Engineer: The antibody Fv covers a largely hydrophobic patch of a Prunus TF-B3 domain-containing protein, made of strand faces, nearby loops and the C-terminal tail.

The target sequence is: MELAHGVKKVITATDVGRLVVTRKILAVLPPVNPGNAISINVFDSLTDRVYVFQLAGRRGRYLKPVLQSRGWKRFVNDKGIAVGDVVWFWEEENPTYQTQYRITVFKPNLFPGHPDLHGV

The starting binder is: VH: QVQLQQSGAELAKPGASVNLSCKASGYNFLKSVIHWVKQRPGQGLEWIGYIIPFFDSTSYNQQFKDKATLTADKSSSTAYMQLSRLTYEDSSVYYCARIPSFDDPDLDRIDVWGTGTTVTVSS VL: DVLMTQIPLSLPVSLGDQASISCRSSQNVINKNGINRLEWYLQKPGQSPKLLIYKASNRYSGVPDRFSGSGSGTDFTLKISRVEAEDLGVYYCFQHAHVPLTFGSGTKLEIK

Structure prediction before any mutation:
Amino acid sequence: MELAHGVKKVITATDVGRLVVTRKILAVLPPVNPGNAISINVFDSLTDRVYVFQLAGRRGRYLKPVLQSRGWKRFVNDKGIAVGDVVWFWEEENPTYQTQYRITVFKPNLFPGHPDLHGV
Amino acid sequence: QVQLQQSGAELAKPGASVNLSCKASGYNFLKSVIHWVKQRPGQGLEWIGYIIPFFDSTSYNQQFKDKATLTADKSSSTAYMQLSRLTYEDSSVYYCARIPSFDDPDLDRIDVWGTGTTVTVSS
Amino acid sequence: DVLMTQIPLSLPVSLGDQASISCRSSQNVINKNGINRLEWYLQKPGQSPKLLIYKASNRYSGVPDRFSGSGSGTDFTLKISRVEAEDLGVYYCFQHAHVPLTFGSGTKLEIK
Repeated sequence: MELAHGVKKVITATDVGRLVVTRKILAVLPPVNPGNAISINVFDSLTDRVYVFQLAGRRGRYLKPVLQSRGWKRFVNDKGIAVGDVVWFWEEENPTYQTQYRITVFKPNLFPGHPDLHGV
Repeated sequence: QVQLQQSGAELAKPGASVNLSCKASGYNFLKSVIHWVKQRPGQGLEWIGYIIPFFDSTSYNQQFKDKATLTADKSSSTAYMQLSRLTYEDSSVYYCARIPSFDDPDLDRIDVWGTGTTVTVSS
Repeated sequence: DVLMTQIPLSLPVSLGDQASISCRSSQNVINKNGINRLEWYLQKPGQSPKLLIYKASNRYSGVPDRFSGSGSGTDFTLKISRVEAEDLGVYYCFQHAHVPLTFGSGTKLEIK
């Protein structure tokens, strides 16, 4: 598994409730029109868990899509996600679990002095 | 039966390089962190650095930055340390040791140590 | 670098005695989540180190309850309530809150 092309995001307070999708993350996700939502299946290879996130398009010039729903809240709870944690997201199939996306989290407070993985 | 099996003793000349291996078994190597530690004969422990195989990312003690190179092979569940430009002061036992998971604060501890590899630098 | 000072460097005991080992760090080893990033290891002669205590006070699985860790921030203590022959060896404290990660100089627990 190679992460050189994965995308990362530093978690903000808003993201704990629903992940605001950056342009880099959106580039690897299916398109979604404003006002529409689709479900995506996301695999965590470290725990072998599948999460179902709702990718929701929002209206307005300043609004980005979000990943939300009970699936996002479950992921946040399972990983104990806090503000300042770094989420890594990428496209990679897992045929066994029928997922096309993967997600993981890096917790900077456990690994001081690791500049490559701390957010920018 | 988590195990870290280290390679056998190394005898090397000054100026040479050696590669030490640390093969993990009985757990998920990919999610772990592998530390490397030096112990001179009859002396204490010095931290060299660690690698996180999932990210292929390293952190080094500055004292070892130009001495040690840490790598991992995910397919064989093996971590490696290359020691370069060996001197007599590099003669030591070298341990690998693991943190079980990089993403779980409840497992953030070095809990299993490898068997150690003795490196002897002699002309 | 964080200096980890252990006292005493040598601790002669009789079997059944209580033993106490001090570890002081030159900097606070509590991370942003309030966790003491302080561990204790025992290295018996000819063996690899083995984890005894993590997060300053949590006993690792399989470690007898005669071992206890205490302290916070910069001052830490490992106690052995009744020393047994299998407890002999060198004890190290270890901090992983600051790079470089550092060990104490060791305390040799030995028979009088």

Analyst: Structures and binding outcomes here are all computer predictions, not measurements. H: and L: mark the binder's heavy and light chains, each numbered sequentially, and unprefixed residues are the target's.

Engineer: What does H:I52Y/L:A97E do to the strength of the complex?

Analyst: It is predicted to weaken it greatly. H:I52 in CDR-H2 lies against F111 and H114, and L:A97 in CDR-L3 grazes P112. The variant has no reliable modelled placement, so its contacts cannot tell us whether the added bulk or charge is responsible.

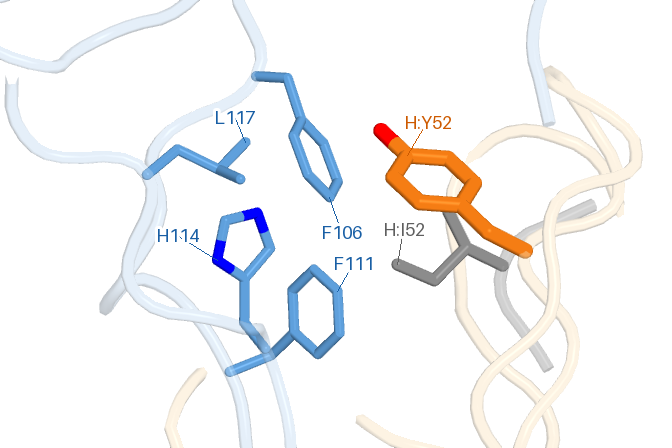
H:I52Y near F106, F111, H114 and L117, with the old side chain gray, the new one orange and target residues blue. Only one of the repeated predictions is pictured each time, with dashes for its possible hydrogen bonds; a bond that most other predictions lack is treated as absent in the text.

Engineer: Which way does binding move with H:S57I?

Analyst: Neither way, as modelled. This CDR-H2 position trades contact with L117 for F106 and P115. Neighboring residues gain some contacts and lose others, so the added hydrophobic surface seems merely to rearrange the interface.

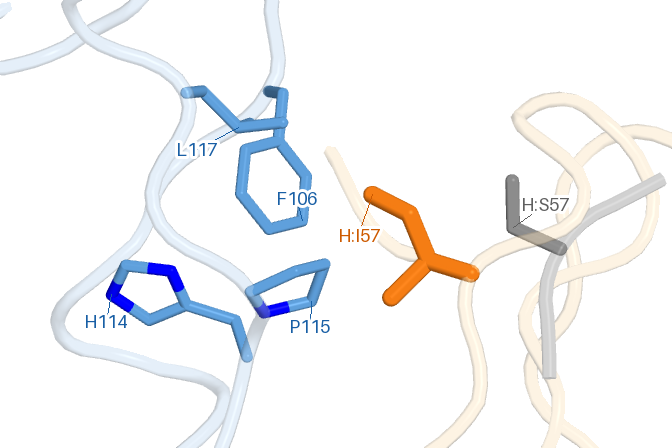
H:S57I with F106, H114, P115 and L117.

Engineer: Would H:F55W/H:F102W/H:D103T lose grip on the target?

Analyst: Yes, its predicted grip loosens sharply. H:F55 in CDR-H2 nestles among L3, W88, F106 and L117. In CDR-H3, H:F102 touches L46 and F111, and H:D103 forms a salt bridge with K79. Threonine cannot keep that bridge and tryptophans may crowd, but no dependable pose emerges to show the cause.

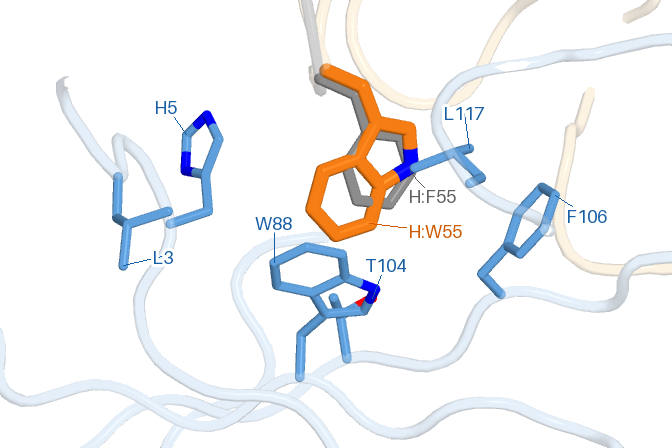
H:F55W with L3, W88, F106 and L117.

Engineer: What is the net effect of L:N33D/L:L101Y?

Analyst: A predicted gain, making this the incumbent. In CDR-L1, the hydrogen bond from L:N33 to N109 gives way to a glancing contact. In CDR-L3, tyrosine reaches P112, which L:L101 does not steadily touch, and H:Y50 gains a hydrogen bond to H114. Aromatic rings pair well with proline, though neither mutation is isolated.

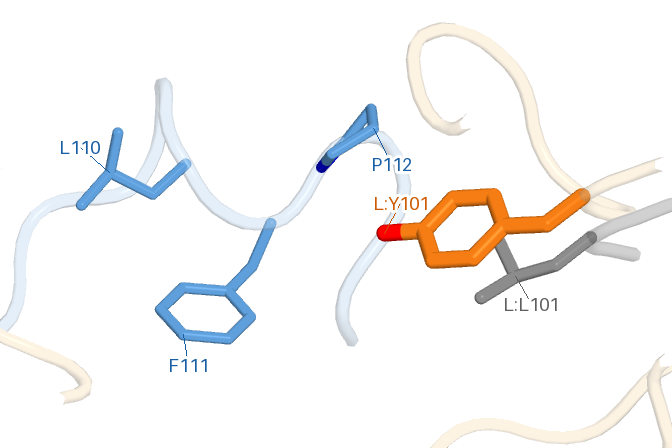
L:L101Y with L110, F111 and P112.

Engineer: True or false: H:K31R makes a weaker binder.

Analyst: False, it is predicted to bind more strongly and becomes the incumbent. Both side chains at this CDR-H1 position rest against L46, and arginine also approaches the like-charged K79. Its broader tip may fit better, but the contacts do not explain the gain.

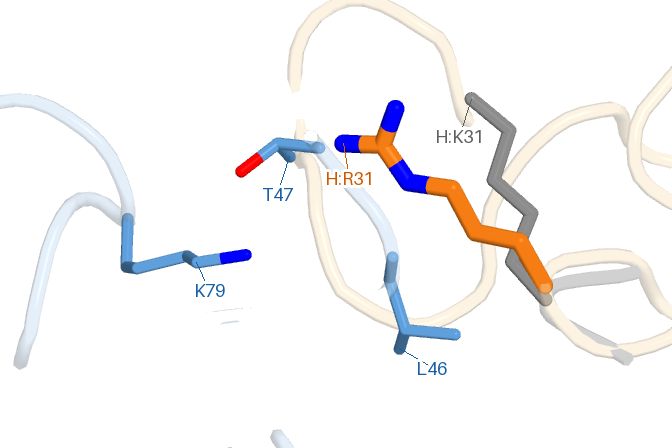
H:K31R with L46, T47 and K79.

Engineer: How does L:R37M/L:A97L affect the strength of the complex?

Analyst: Nothing notable is predicted. L:R37 in CDR-L1 touches L110 and hydrogen-bonds to its backbone, while methionine makes no lasting contact. L:L97 settles against P112 as L:Y101 leaves it. Gains and losses may cancel, and the incumbent stays.

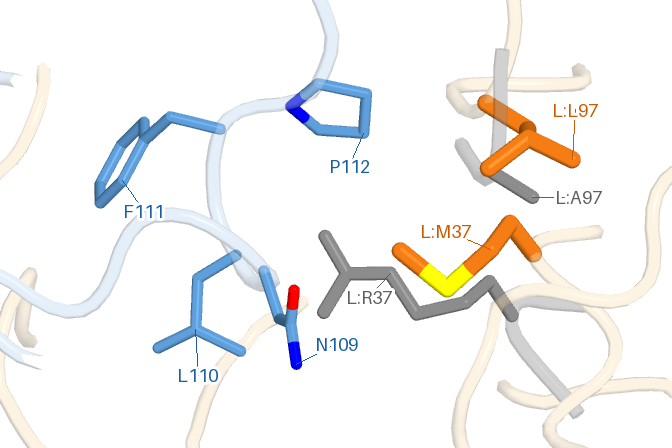
L:R37M/L:A97L with L110, F111 and P112.

Engineer: In which direction does H:D108V shift binding?

Analyst: No clear shift is computed. The CDR-H3 aspartate touches L110, and valine touches both L110 and F111. That suits these nonpolar side chains, but the loss of L:R37's backbone hydrogen bond may offset it. The mutation is not kept here.

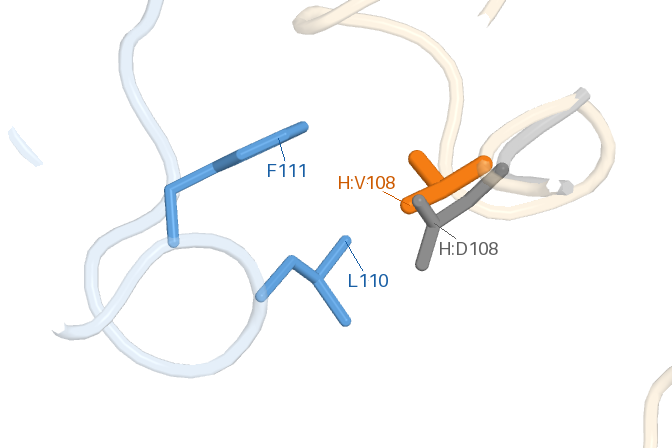
H:D108V with L110 and F111.

Engineer: Does H:Y50W/H:F55M loosen the grip?

Analyst: Yes, in the prediction. Tryptophan in CDR-H2 still meets F111 and H114 but loses the tyrosine's hydrogen bond to H114. Methionine keeps L3 and F106 but gives up W88 and L117. Either loss could account for it.

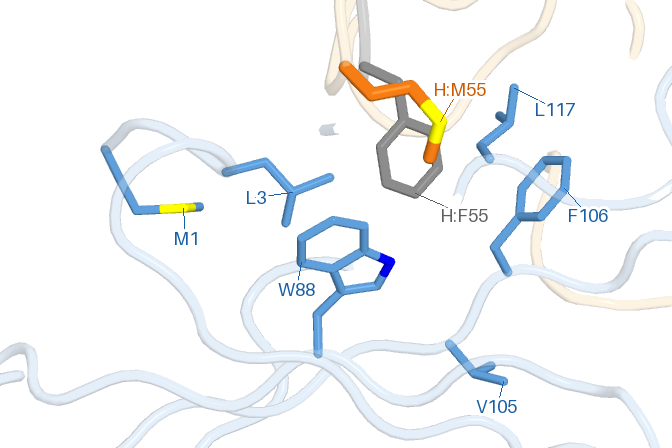
H:F55M with L3, W88, F106 and L117.

Engineer: What does H:I52R/H:F54Y do on balance?

Analyst: It gives a net loss in predicted binding. Arginine extends beyond F111 to F106 and H114, hydrogen-bonding to the latter. Tyrosine keeps H:F54's contacts with L3, L46 and T104 and adds a hydrogen bond to T104, while H:F55 loses L117. Burying polar groups in this oily patch may cost more than the new bonds return.

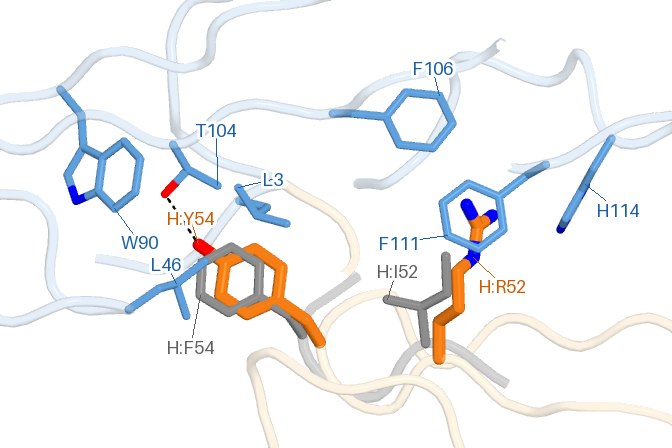
H:I52R/H:F54Y with L46, T104, F106, F111 and H114.

Engineer: True or false: H:D108V/L:R37M/L:H96R weakens binding.

Analyst: False, predicted binding strengthens, and this is the new incumbent. Valine covers L110 and F111, and methionine now meets L110 and P112. In CDR-L3, where L:H96 only brushes P112, arginine supplies the hydrogen bond to the L110 backbone that L:R37 gives up. That handover may explain why two mutations from neutral variants now belong to a better one, though L:H96R is not isolated.

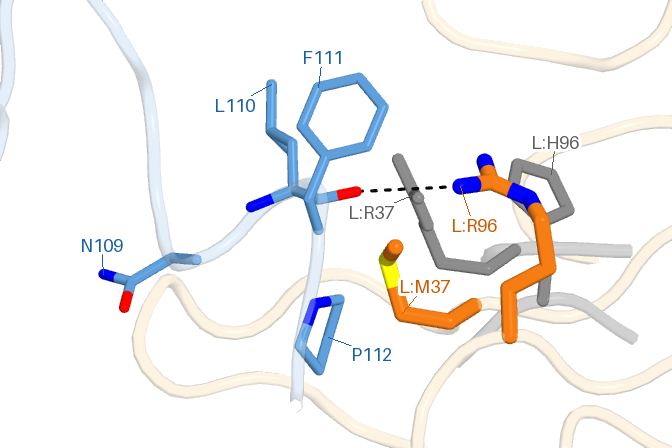
L:R37M/L:H96R with L110, F111 and P112.

Engineer: What happens to the strength of the complex with L:N31L?

Analyst: It is expected to stay about the same. This CDR-L1 position swaps a hydrogen bond to the N109 backbone for nonpolar contact with N109 and L110. The backbone of L:K32 picks up a bond to N109, perhaps compensating, while nearby side chains lose some contact.

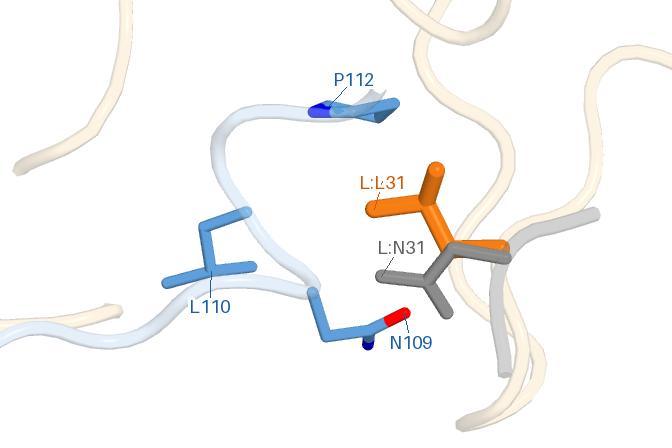
L:N31L with N109, L110 and P112.

Engineer: Does binding go up or down with H:V108L/L:V99I?

Analyst: Steeply down, as modelled. Leucine keeps L110 but loses F111. In CDR-L3, L:V99 sits against G113, whereas isoleucine only skims P112 and G113. Heavy-chain contacts with F106, T104 and K79 also drop away, suggesting that one or both larger side chains disturb a close fit.

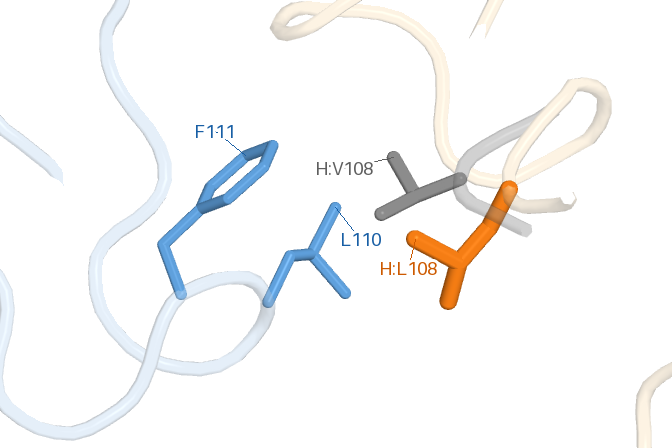
H:V108L with L110 and F111.

Engineer: Would H:R31I cost the binder its grip?

Analyst: Yes, the predicted grip is much looser. Isoleucine still touches L46, but H:N28 loses its hydrogen bond to that residue's backbone, and H:F54 shifts from L46 toward W88 and W90. Since lysine and arginine both fare better, a long, positively charged side chain seems to help seat this edge.

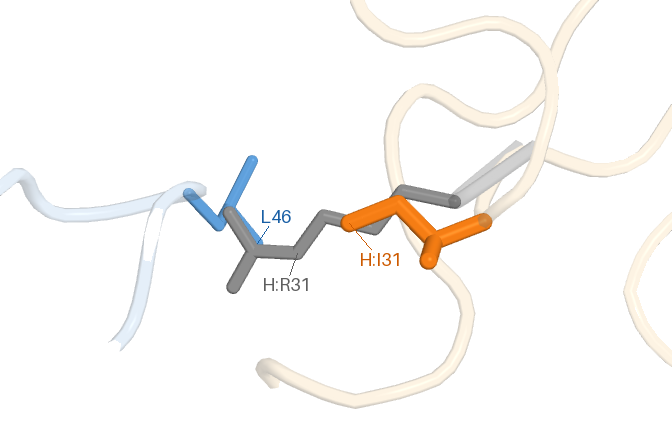
H:R31I with L46, the old binder laid onto the new pose.

Engineer: What is the overall effect of H:T58E/H:I99M/H:D103S?

Analyst: A large predicted loss. Position H:58 in CDR-H2 stays marginal to H114, and H:99 in CDR-H3 keeps touching F111. Serine meets V105 but forfeits the salt bridge to K79, and H:R31 moves near the like-charged R102. The lost bridge is a plausible cause, though the mutations are not separated.

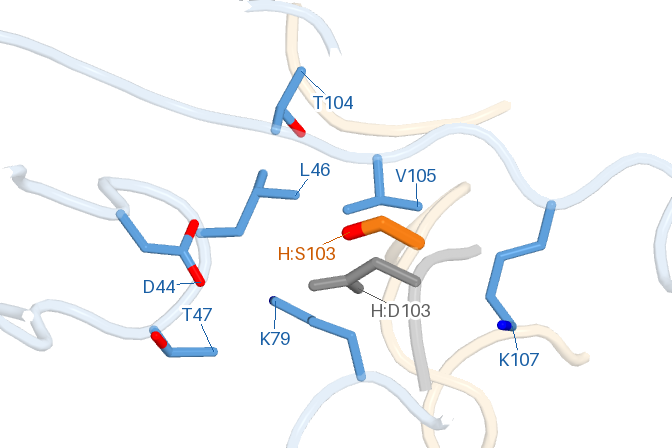
H:D103S with D44, K79 and V105.

Engineer: True or false: H:I52Y/H:I99L makes a weaker binder.

Analyst: True, far weaker in the prediction. Tyrosine adds F111 and H114 to the isoleucine's contact with F106, and leucine retains F111. However, H:S57 loses L117 and its hydrogen bond to D116, and L:M37 loses P112. The ring may displace the target's tail, consistent with every variant that enlarges H:52 faring worse, although none does so alone.

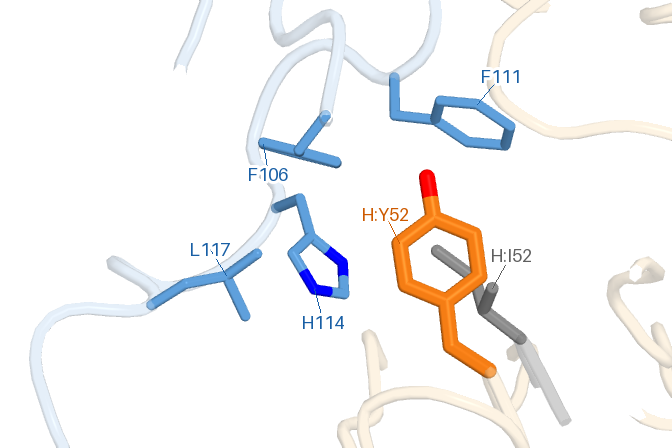
H:I52Y with F106, F111, H114 and L117.

Engineer: How does the complex hold up with H:R31Y/H:F55W?

Analyst: It is predicted to weaken greatly. Tyrosine keeps L46 and hydrogen-bonds to S45 and R102, but H:N28 and H:F54 lose L46, as they do with H:R31I. Tryptophan retains W88, F106 and L117 while giving up L3 and T104. The new bonds apparently cannot make up for the altered fit.

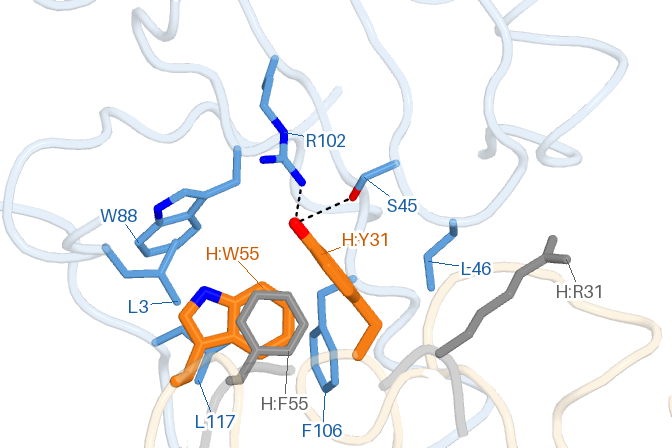
H:R31Y/H:F55W with S45, L46, W88, R102 and F106.

Engineer: Which way does H:F55V/H:F102I take binding?

Analyst: Far downward, as computed. Valine reaches only W88, abandoning L3, T104, F106 and L117, while isoleucine preserves the contacts with L46 and F111. H:S57 also loses D116 and L117. An underfilled hydrophobic pocket at H:55 is the likelier explanation, though both rings go together.

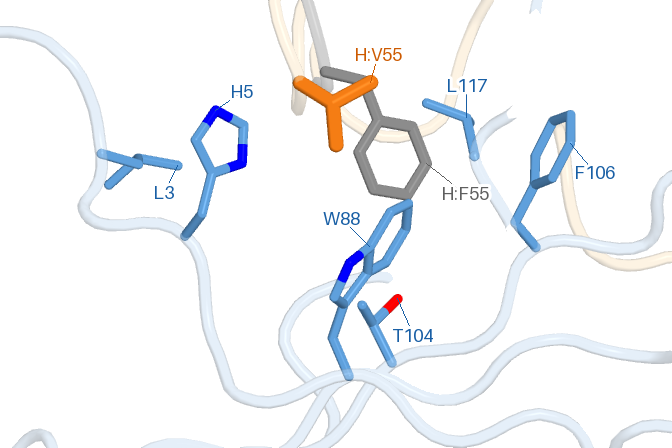
H:F55V with L3, W88, T104, F106 and L117.

Engineer: Which design is best overall?

Analyst: The incumbent carrying H:K31R/H:D108V/L:N33D/L:R37M/L:H96R/L:L101Y. It is predicted to bind far better than the start, with a confidently modelled interface.

Its sequence is: VH: QVQLQQSGAELAKPGASVNLSCKASGYNFLRSVIHWVKQRPGQGLEWIGYIIPFFDSTSYNQQFKDKATLTADKSSSTAYMQLSRLTYEDSSVYYCARIPSFDDPDLVRIDVWGTGTTVTVSS VL: DVLMTQIPLSLPVSLGDQASISCRSSQNVINKDGINMLEWYLQKPGQSPKLLIYKASNRYSGVPDRFSGSGSGTDFTLKISRVEAEDLGVYYCFQRAHVPYTFGSGTKLEIK

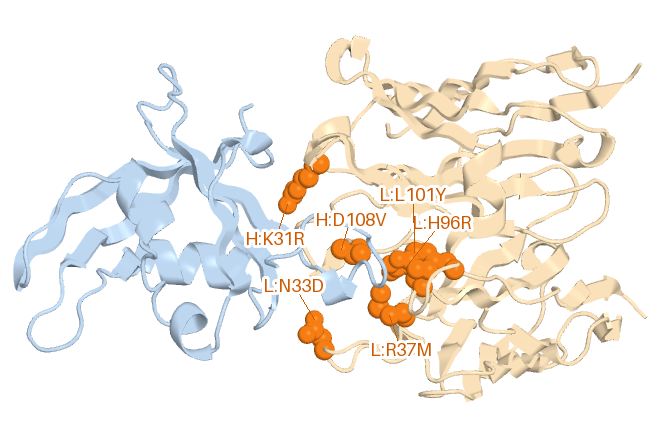
The whole final complex, with the target pale blue, the binder pale orange and side chains that differ from the start as orange spheres.

Engineer: So what does this target want from a binder?

Analyst: The predictions favor closely fitted hydrophobic side chains with a few well-placed polar partners. Phenylalanines at H:54 and H:55 cover the patch around L3, L46, W88 and F106, with isoleucine at H:52 alongside. H:Y50 and H:F102 flank F111, and H:Y50 and H:S57 hydrogen-bond to the tail. Around L110 to P112, the favored combination is nonpolar H:V108 and L:M37, with L:R96 and L:Y101 bonding to the target's backbone. At the edge, the predictions prefer arginine at H:31 beside L46 and aspartate at H:103 opposite K79.

They argue against isoleucine at H:31 and, less firmly because the mutations come in groups, against enlarging H:52, replacing H:F55, removing the H:D103 charge or enlarging H:V108 and L:V99 together. Extra contacts alone are a poor guide, since several variants gain them and still lose predicted binding.